Side-chain replacements in a minibinder against an Aeromicrobium HNH endonuclease

The target was an HNH endonuclease from Aeromicrobium, possibly a single domain of the full protein. Its site comprised a helical face, bearing both charged and nonpolar side chains, and the adjoining loops.

Target sequence: MSTTSRFSEETRAVILARAGYCCELCGRSSRIWSGWSVHHRRPARMGGDRRPETRGAANGVLLCGSGVDGCHGWIESHPAEARGKGLILRRDEIPAEVVVELKRGAVLLDDRGGFELAA

Starting minibinder, 86 residues: SLRAALEFFSDEDFEKEPKMFLYVVLHELKRARERGEKVSRRILRQLFKKLIKAAKKTGDKKLLKEIKKKRKESFKKYAGMLVDNQ

Modelled complex:
Amino acid sequence: MSTTSRFSEETRAVILARAGYCCELCGRSSRIWSGWSVHHRRPARMGGDRRPETRGAANGVLLCGSGVDGCHGWIESHPAEARGKGLILRRDEIPAEVVVELKRGAVLLDDRGGFELAA
Amino acid sequence: SLRAALEFFSDEDFEKEPKMFLYVVLHELKRARERGEKVSRRILRQLFKKLIKAAKKTGDKKLLKEIKKKRKESFKKYAGMLVDNQ
């Protein structure tokens, strides 16, 4: 991931706090994780993505695990289902405008660490 | 919450990413204020103590200075919502 597409330390903090320090897909707390990551819903390609929403909190989801285990690993091995949940976005989608299905429910995320139930 | 941040992360976590955890504390204070929630003075003091310890251990003198500045500012700015037993 290029530096132009990485979440800043401040944005990562906002996402952690939004998540209550628990995986946003399965709900397990950080106390039992072997690893964790902030997943980009709309991925940056090789060379990065200069659009500002790529680095925004609405594009990030706190997940347990790595690309081979935990919820992060699940997304990598089930891309079609993950896309159906709003966890993998198309290049023309704006993260704050697409519903994502998380443990807390189907929500719209904003870039300030908030969310609204979409139901 | 600030209590969850204190409970869920070890000294080693703070040492690996002290600046990110400074932002966690500052963001949680802002959210508590927006929601009209009170914050334990003791918990906030403990979080800053952990941040200062982490910054000292990493040797990042610039970050240490920033953390001490933000501690002073935070206790002043949020004084009205701090309680002694929550």
């Amino acid at each position: 991931m290029s530096t132009t597409s990485r979440f800043s330390e401040e944005t990562r903090a906002v996402i952690l706090a939004r998540a209550g320090y628990c995986c946003e897909l399965c709900g397990r707390s950080s106390r039992i994780w072997s690893g964790w990551s902030v997943h980009h819903r709309r991925p940056a390609r090789m060379g990065g993505d200069r659009r500002p929403e790529t680095r925004g909190a609405a594009n990030g989801v706190l997940l347990c695990g790595s690309g081979v285990d935990g919820c992060h690993g699940w997304i990598e091995s089930h891309p079609a289902e993950a896309r159906g949940k709003g966890l993998i976005l198309r290049r023309d989608e704006i993260p704050a405008e697409v519903v994502v299905e998380l443990k807390r429910g189907a929500v719209l995320l904003d870039d300030r660490g908030g969310f609204e139930l979409a139901a | 919450s600030l209590r969850a941040a204190l409970e869920f992360f070890s000294d080693e976590d703070f040492e690996k990413e002290p600046k990110m955890f400074l932002y966690v504390v500052l963001h949680e204070l802002k959210r508590a204020r927006e929601r009209g929630e009170k914050v334990s003075r003791r918990i906030l003091r403990q979080l800053f103590k952990k941040l200062i310890k982490a910054a000292k251990k990493t040797g990042d003198k610039k970050l240490l200075k920033e953390i001490k500045k933000k501690r002073k500012e935070s206790f002043k700015k949020y004084a009205g919502m701090l309680v002694d037993n929550q």

All structures and rankings described here were predictions, with no affinity measurements behind them.

In the starting design, the binder's A4, A5 and F8 in helix 1 and F9 in the following loop gathered around target Y21. Binder helix 3 lay along the target helix from E9 to A17, and binder loop residue E17 formed a salt bridge with target R12. Each round modified the running best and was compared with it.

1. Y23→N ranked far lower than the starting design. The tyrosine, in binder helix 3, had rested against target E9 and E10, whereas asparagine reached only E10. The shorter, polar side chain probably covered too little of this end of the target helix.

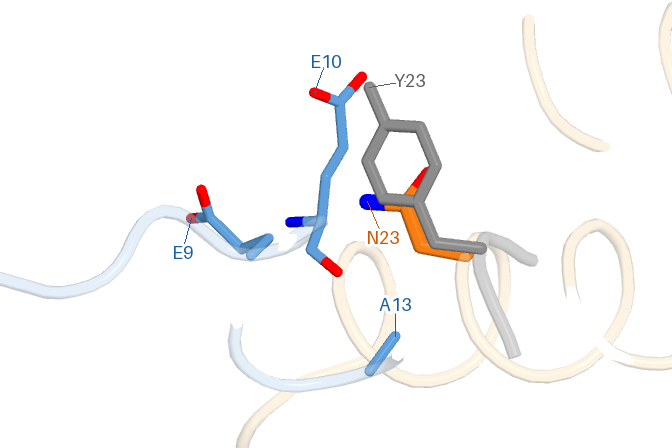
Y23→N with target E9, E10 and A13, showing the old side chain in gray, the new one in orange and target residues in blue. These views use one predicted model apiece and draw its polar contacts as dashes; the discussion ignores those that don't recur across predictions.

2. R31→K left the ranking about the same and was not kept. The helix 3 arginine had donated a hydrogen bond to the backbone of target A17, which lysine only grazed. That bond appeared to contribute little.

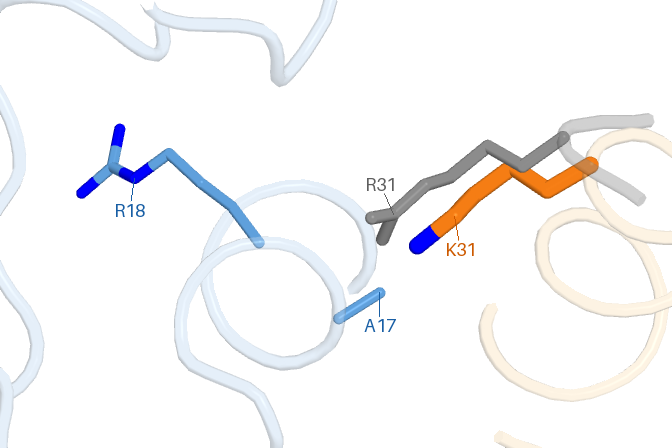
R31→K beside target A17 and R18.

3. The helix 3 pair Y23→I/H27→Y ranked about level with the running best. Isoleucine retained target E9 and E10 and added A13, while tyrosine retained V14 and added A17. Binder F9 shifted from target S30 to W36, and binder D13 gained a hydrogen bond to W36. These extra contacts brought no evident benefit, and the pair was set aside.

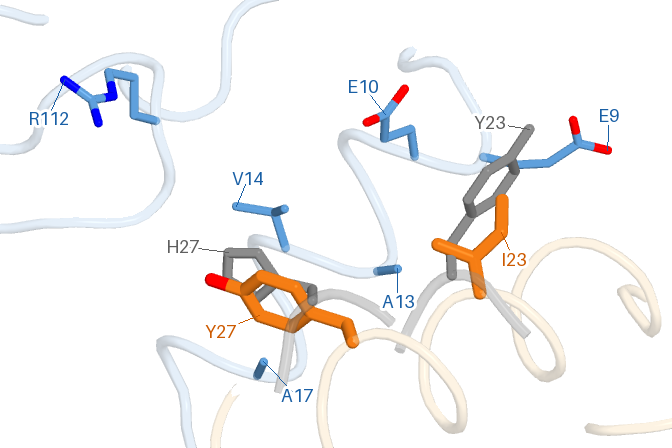
Y23→I/H27→Y with target E9, E10, A13, V14, A17 and R112.

4. With M20→R, the design ranked far lower. Methionine in helix 3 had nestled among target E9, R12, A13 and L16. Arginine formed a salt bridge with E9 and touched W36, but left A13 and L16 and brought a positive charge near R12. The bridge from binder E17 to R12 also disappeared. Lost nonpolar contact and disturbed charge pairing probably outweighed the new bridge.

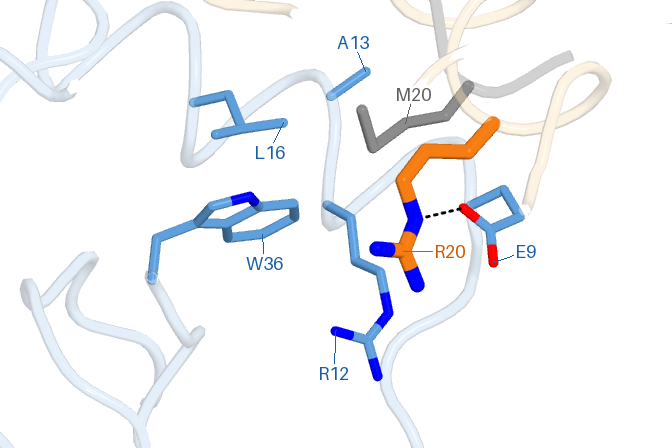
M20→R among target E9, R12, A13, L16 and W36.

5. H27→Y alone made no appreciable difference to the ranking. Histidine had contacted target V14; the larger ring also reached A17 and hydrogen-bonded to the backbone of R112. The contacts did not explain the lack of gain, and the starting design remained the running best.

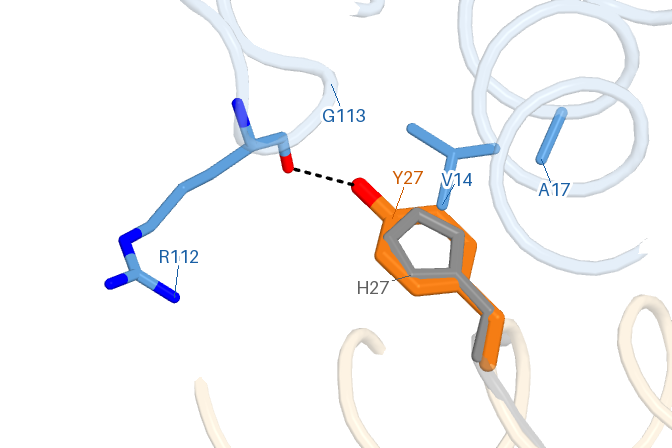
H27→Y with target V14, A17, R112 and G113.

6. S1→I ranked lower. Serine at the binder's N-terminus had scarcely met target Y21, whereas isoleucine lay against it. Such a nonpolar contact would ordinarily be favorable, so the cause of the decline was unclear.

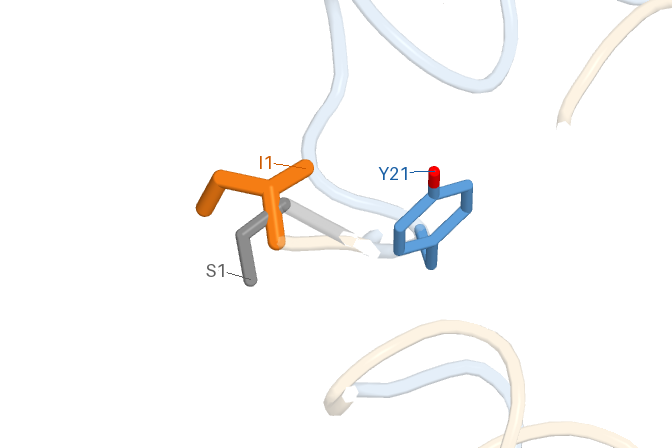
S1→I next to target Y21.

7. After F9→Y, the ranking was essentially unchanged. Either ring at this loop position contacted target L16, Y21 and S30. The added hydroxyl seemed tolerated but made no hydrogen bond to the target, and phenylalanine was retained.

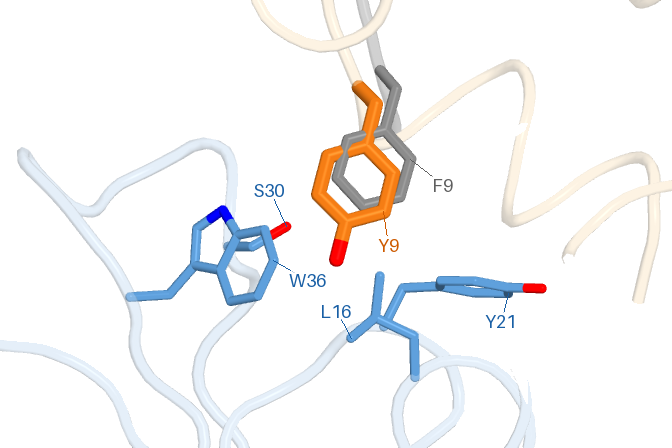
F9→Y with target L16, Y21, S30 and W36.

8. Y23→E produced a lower-ranking design. Glutamate still contacted target E9 and E10, but placed its negative charge close to E10, and binder M20 lost contact with target A13. Repulsion at this acidic patch was a plausible cause.

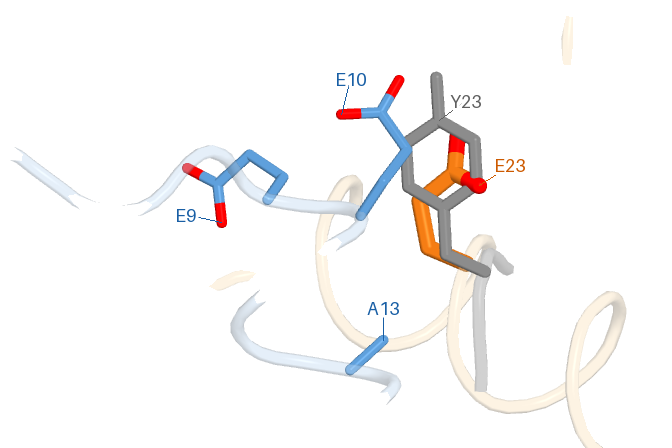
Y23→E facing target E9, E10 and A13.

9. E28→M also ranked lower. The helix 3 glutamate had hydrogen-bonded to target Y21; methionine instead leaned on target A17, whose backbone lost its bond from binder R31. Because that bond had seemed dispensable in round 2, the loss of a good acceptor for the Y21 hydroxyl was the likelier explanation.

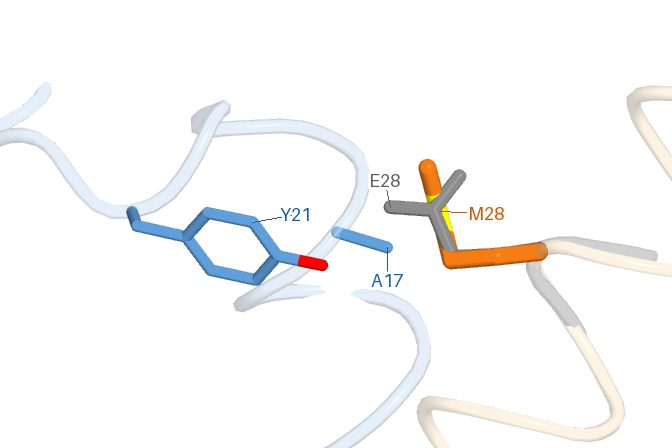
E28→M with target A17 and Y21.

10. Together, H27→V/E28→Y ranked far lower. Valine preserved the contact with target V14, but tyrosine found no stable partner on the target. The hydrogen bonds from binder E28 to target Y21 and from binder R31 to target A17 were lost. This was consistent with a role for E28, although the cost could not be divided between the replacements.

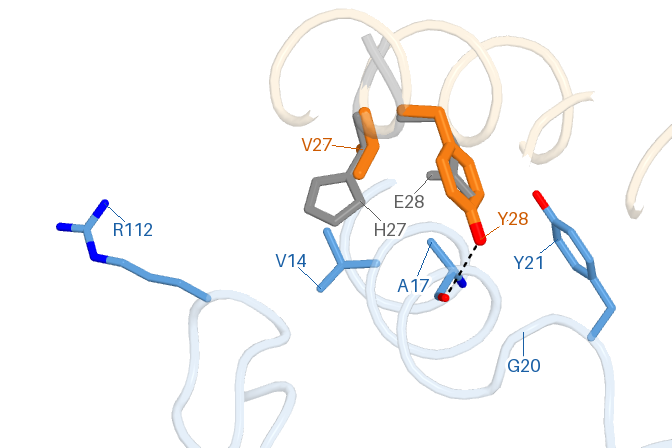
H27→V/E28→Y with target V14, A17, G20, Y21 and R112.

11. Y23→I/V24→A ranked higher and became the running best. Isoleucine added target A13 to the contacts with E9 and E10, while the adjacent alanine kept A13 and gave up Y21. Binder F8 reached target C22, binder F9 and D13 engaged W36, and binder R31 lost its hydrogen bond. Smaller side chains may have let helix 3 settle more favorably. Rounds 3 and 5 suggested that I23 offered little by itself, but V24→A was never tested alone, so the gain belonged to the pair.

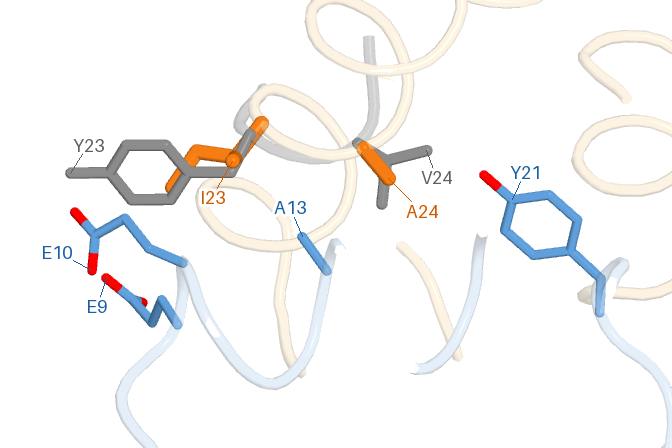
Y23→I/V24→A with target E9, E10, A13 and Y21.

12. Against the new running best, E17→S ranked far lower. The loop glutamate had paired with target R12, whereas the short, neutral serine made no lasting target contact. Binder I23 also lost target E9. New backbone hydrogen bonds from binder S1 and A24 to target G20 and Y21, respectively, did not compensate, suggesting that the salt bridge was an important anchor.

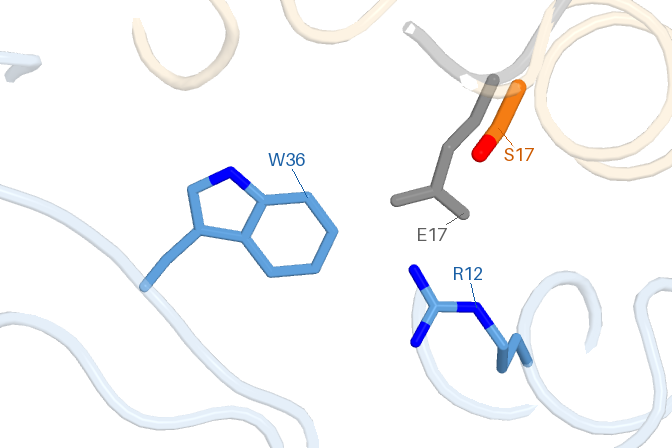
E17→S with target R12 and W36.

13. The combination A4→Y/E17→D ranked far lower as well. In helix 1, tyrosine extended the contact with target Y21 to C22 and S29. Aspartate kept the bridge to target R12 but sat near the like-charged E9, and binder E28 lost its hold on Y21. Crowding around Y21, repulsion from E9 or both could have been responsible.

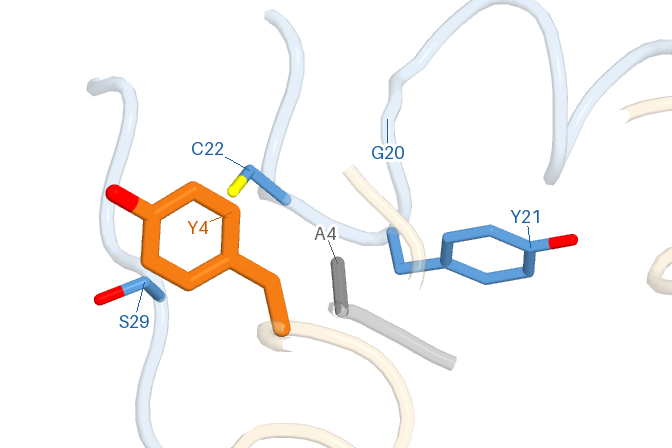
A4→Y with target G20, Y21, C22 and S29.

14. H27→Y, now in the design carrying I23 and A24, ranked higher and was carried forward. Tyrosine spanned target V14 and A17, where histidine had met only V14, and its broad ring plausibly suited this nonpolar patch. The same replacement had been neutral alone and alongside I23, so its benefit appeared to depend on a background containing A24.

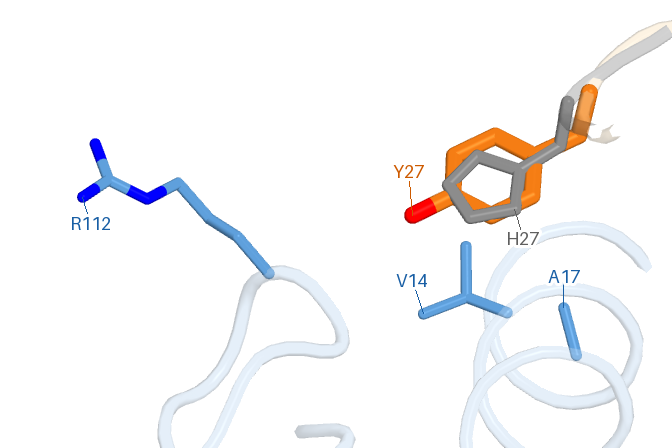
H27→Y beside target V14, A17 and R112.

15. F8→D ranked far lower than the running best. The helix 1 phenylalanine had covered target Y21, C22 and S29. Aspartate retained S29 and the backbone hydrogen bond to S30 and gained a salt bridge with target R31, but lost Y21 and C22; binder F9 also parted from target L16. The new charge pair was apparently a poor substitute for the contacts around Y21.

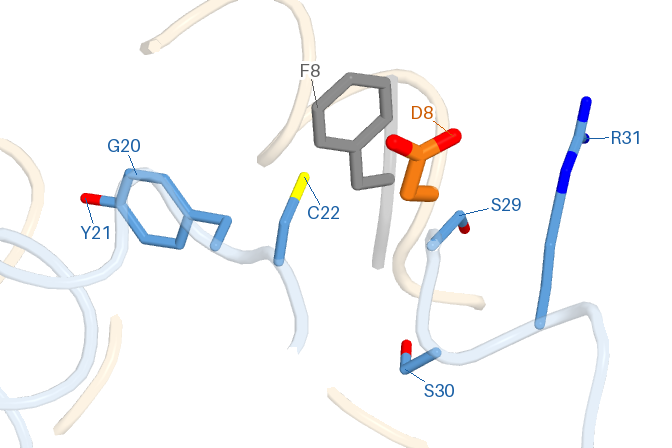
F8→D with target G20, Y21, C22, S29, S30 and R31.

16. F8→N ranked higher and joined the running best. Asparagine gave up the ring's contacts with target C22 and S29, but stayed against Y21, kept the backbone bond to S30 and added a hydrogen bond to the Y21 backbone. Unlike the similarly sized aspartate, its side chain can donate a hydrogen bond, which may explain their opposite outcomes.

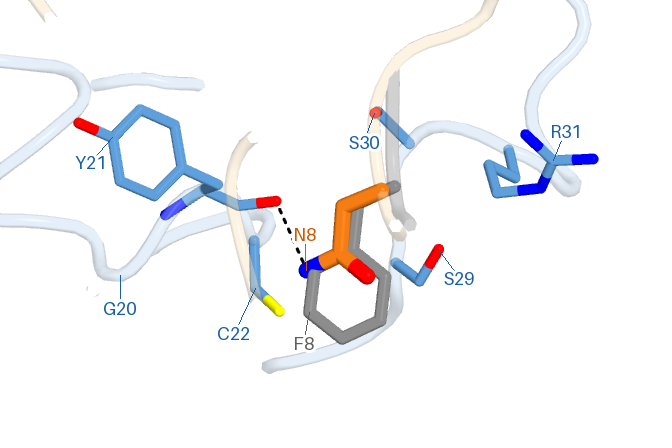
F8→N with target G20, Y21, C22, S29, S30 and R31.

17. A5→M ranked on a par with the running best and was not adopted. Both side chains at this helix 1 position touched only target Y21, so the longer methionine found no new partner.

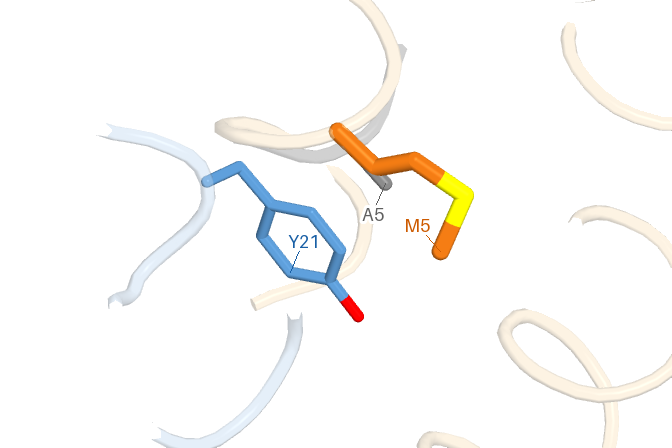
A5→M beside target Y21.

18. With A5→H, the design ranked lower. Histidine contacted target Y21 just as alanine had, leaving the decline unexplained by contacts. A rigid, polar ring may have been harder to accommodate than alanine or flexible methionine.

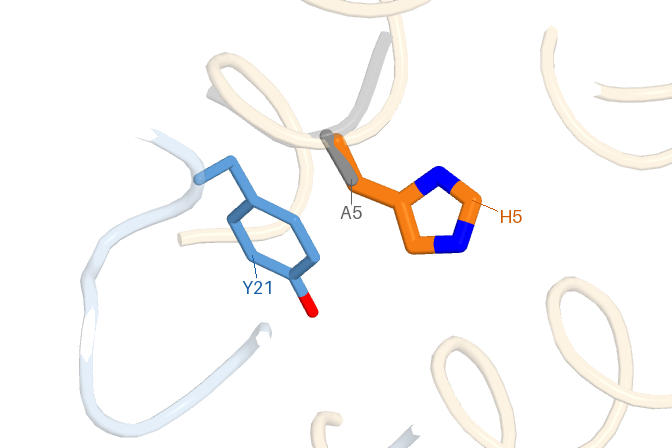
A5→H beside target Y21.

19. Y27→T ranked lower, and tyrosine stayed. The ring had lain across target V14 and A17, whereas threonine merely brushed V14. Although binder N8 gained contact with target S29, the short side chain probably left the nonpolar patch too exposed.

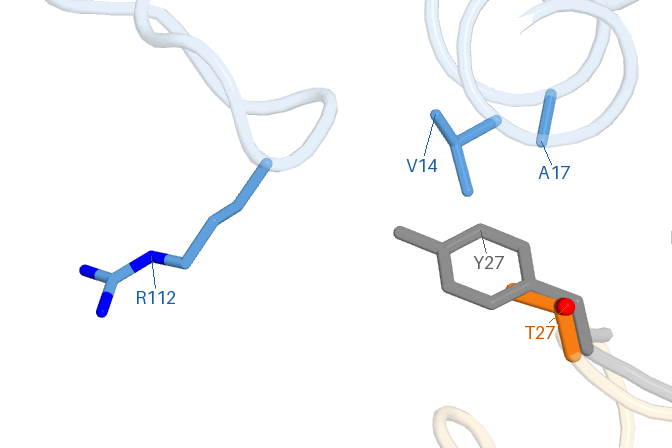
Y27→T with target V14, A17 and R112.

The best design overall emerged from round 16 and carried F8→N/Y23→I/V24→A/H27→Y. It ranked far higher than the starting design, and its interface was predicted with confidence.

Final sequence: SLRAALENFSDEDFEKEPKMFLIAVLYELKRARERGEKVSRRILRQLFKKLIKAAKKTGDKKLLKEIKKKRKESFKKYAGMLVDNQ

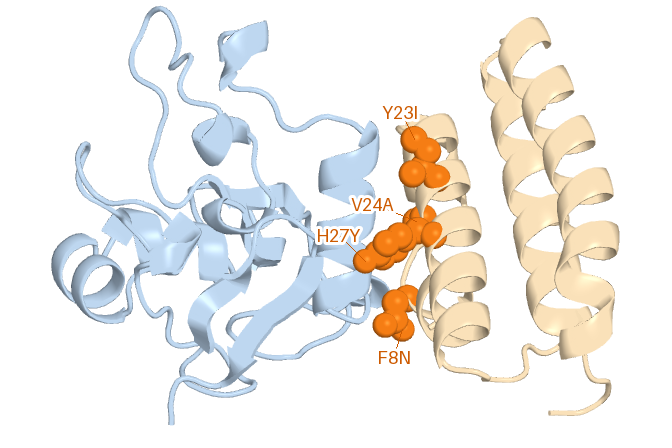
The final complex, with the target in pale blue, the binder in pale orange and side chains that differ from the start as orange spheres.

Along the target helix, the predictions favored largely nonpolar side chains of well-matched size: binder M20 against target A13 and L16, I23 together with a small A24 over A13 and, in that setting, an aromatic Y27 across V14 and A17. They also favored glutamates at binder positions 17 and 28, to pair with target R12 and hydrogen-bond to target Y21. Around Y21, the preferred arrangement combined alanines at binder positions 4 and 5, a neutral amide at 8 to bond with the target backbone, and an aromatic ring at 9 that also reached target L16 and W36, with binder D13 hydrogen-bonded to W36.

The predictions disfavored a positive charge at binder position 20, an acidic or short polar residue at 23, aspartate at 8, histidine at 5, isoleucine at 1, threonine at 27, and loss of either glutamate. Added contacts, even salt bridges, did not reliably raise the ranking; the favored designs covered the target helix while preserving the polar links to target R12 and Y21.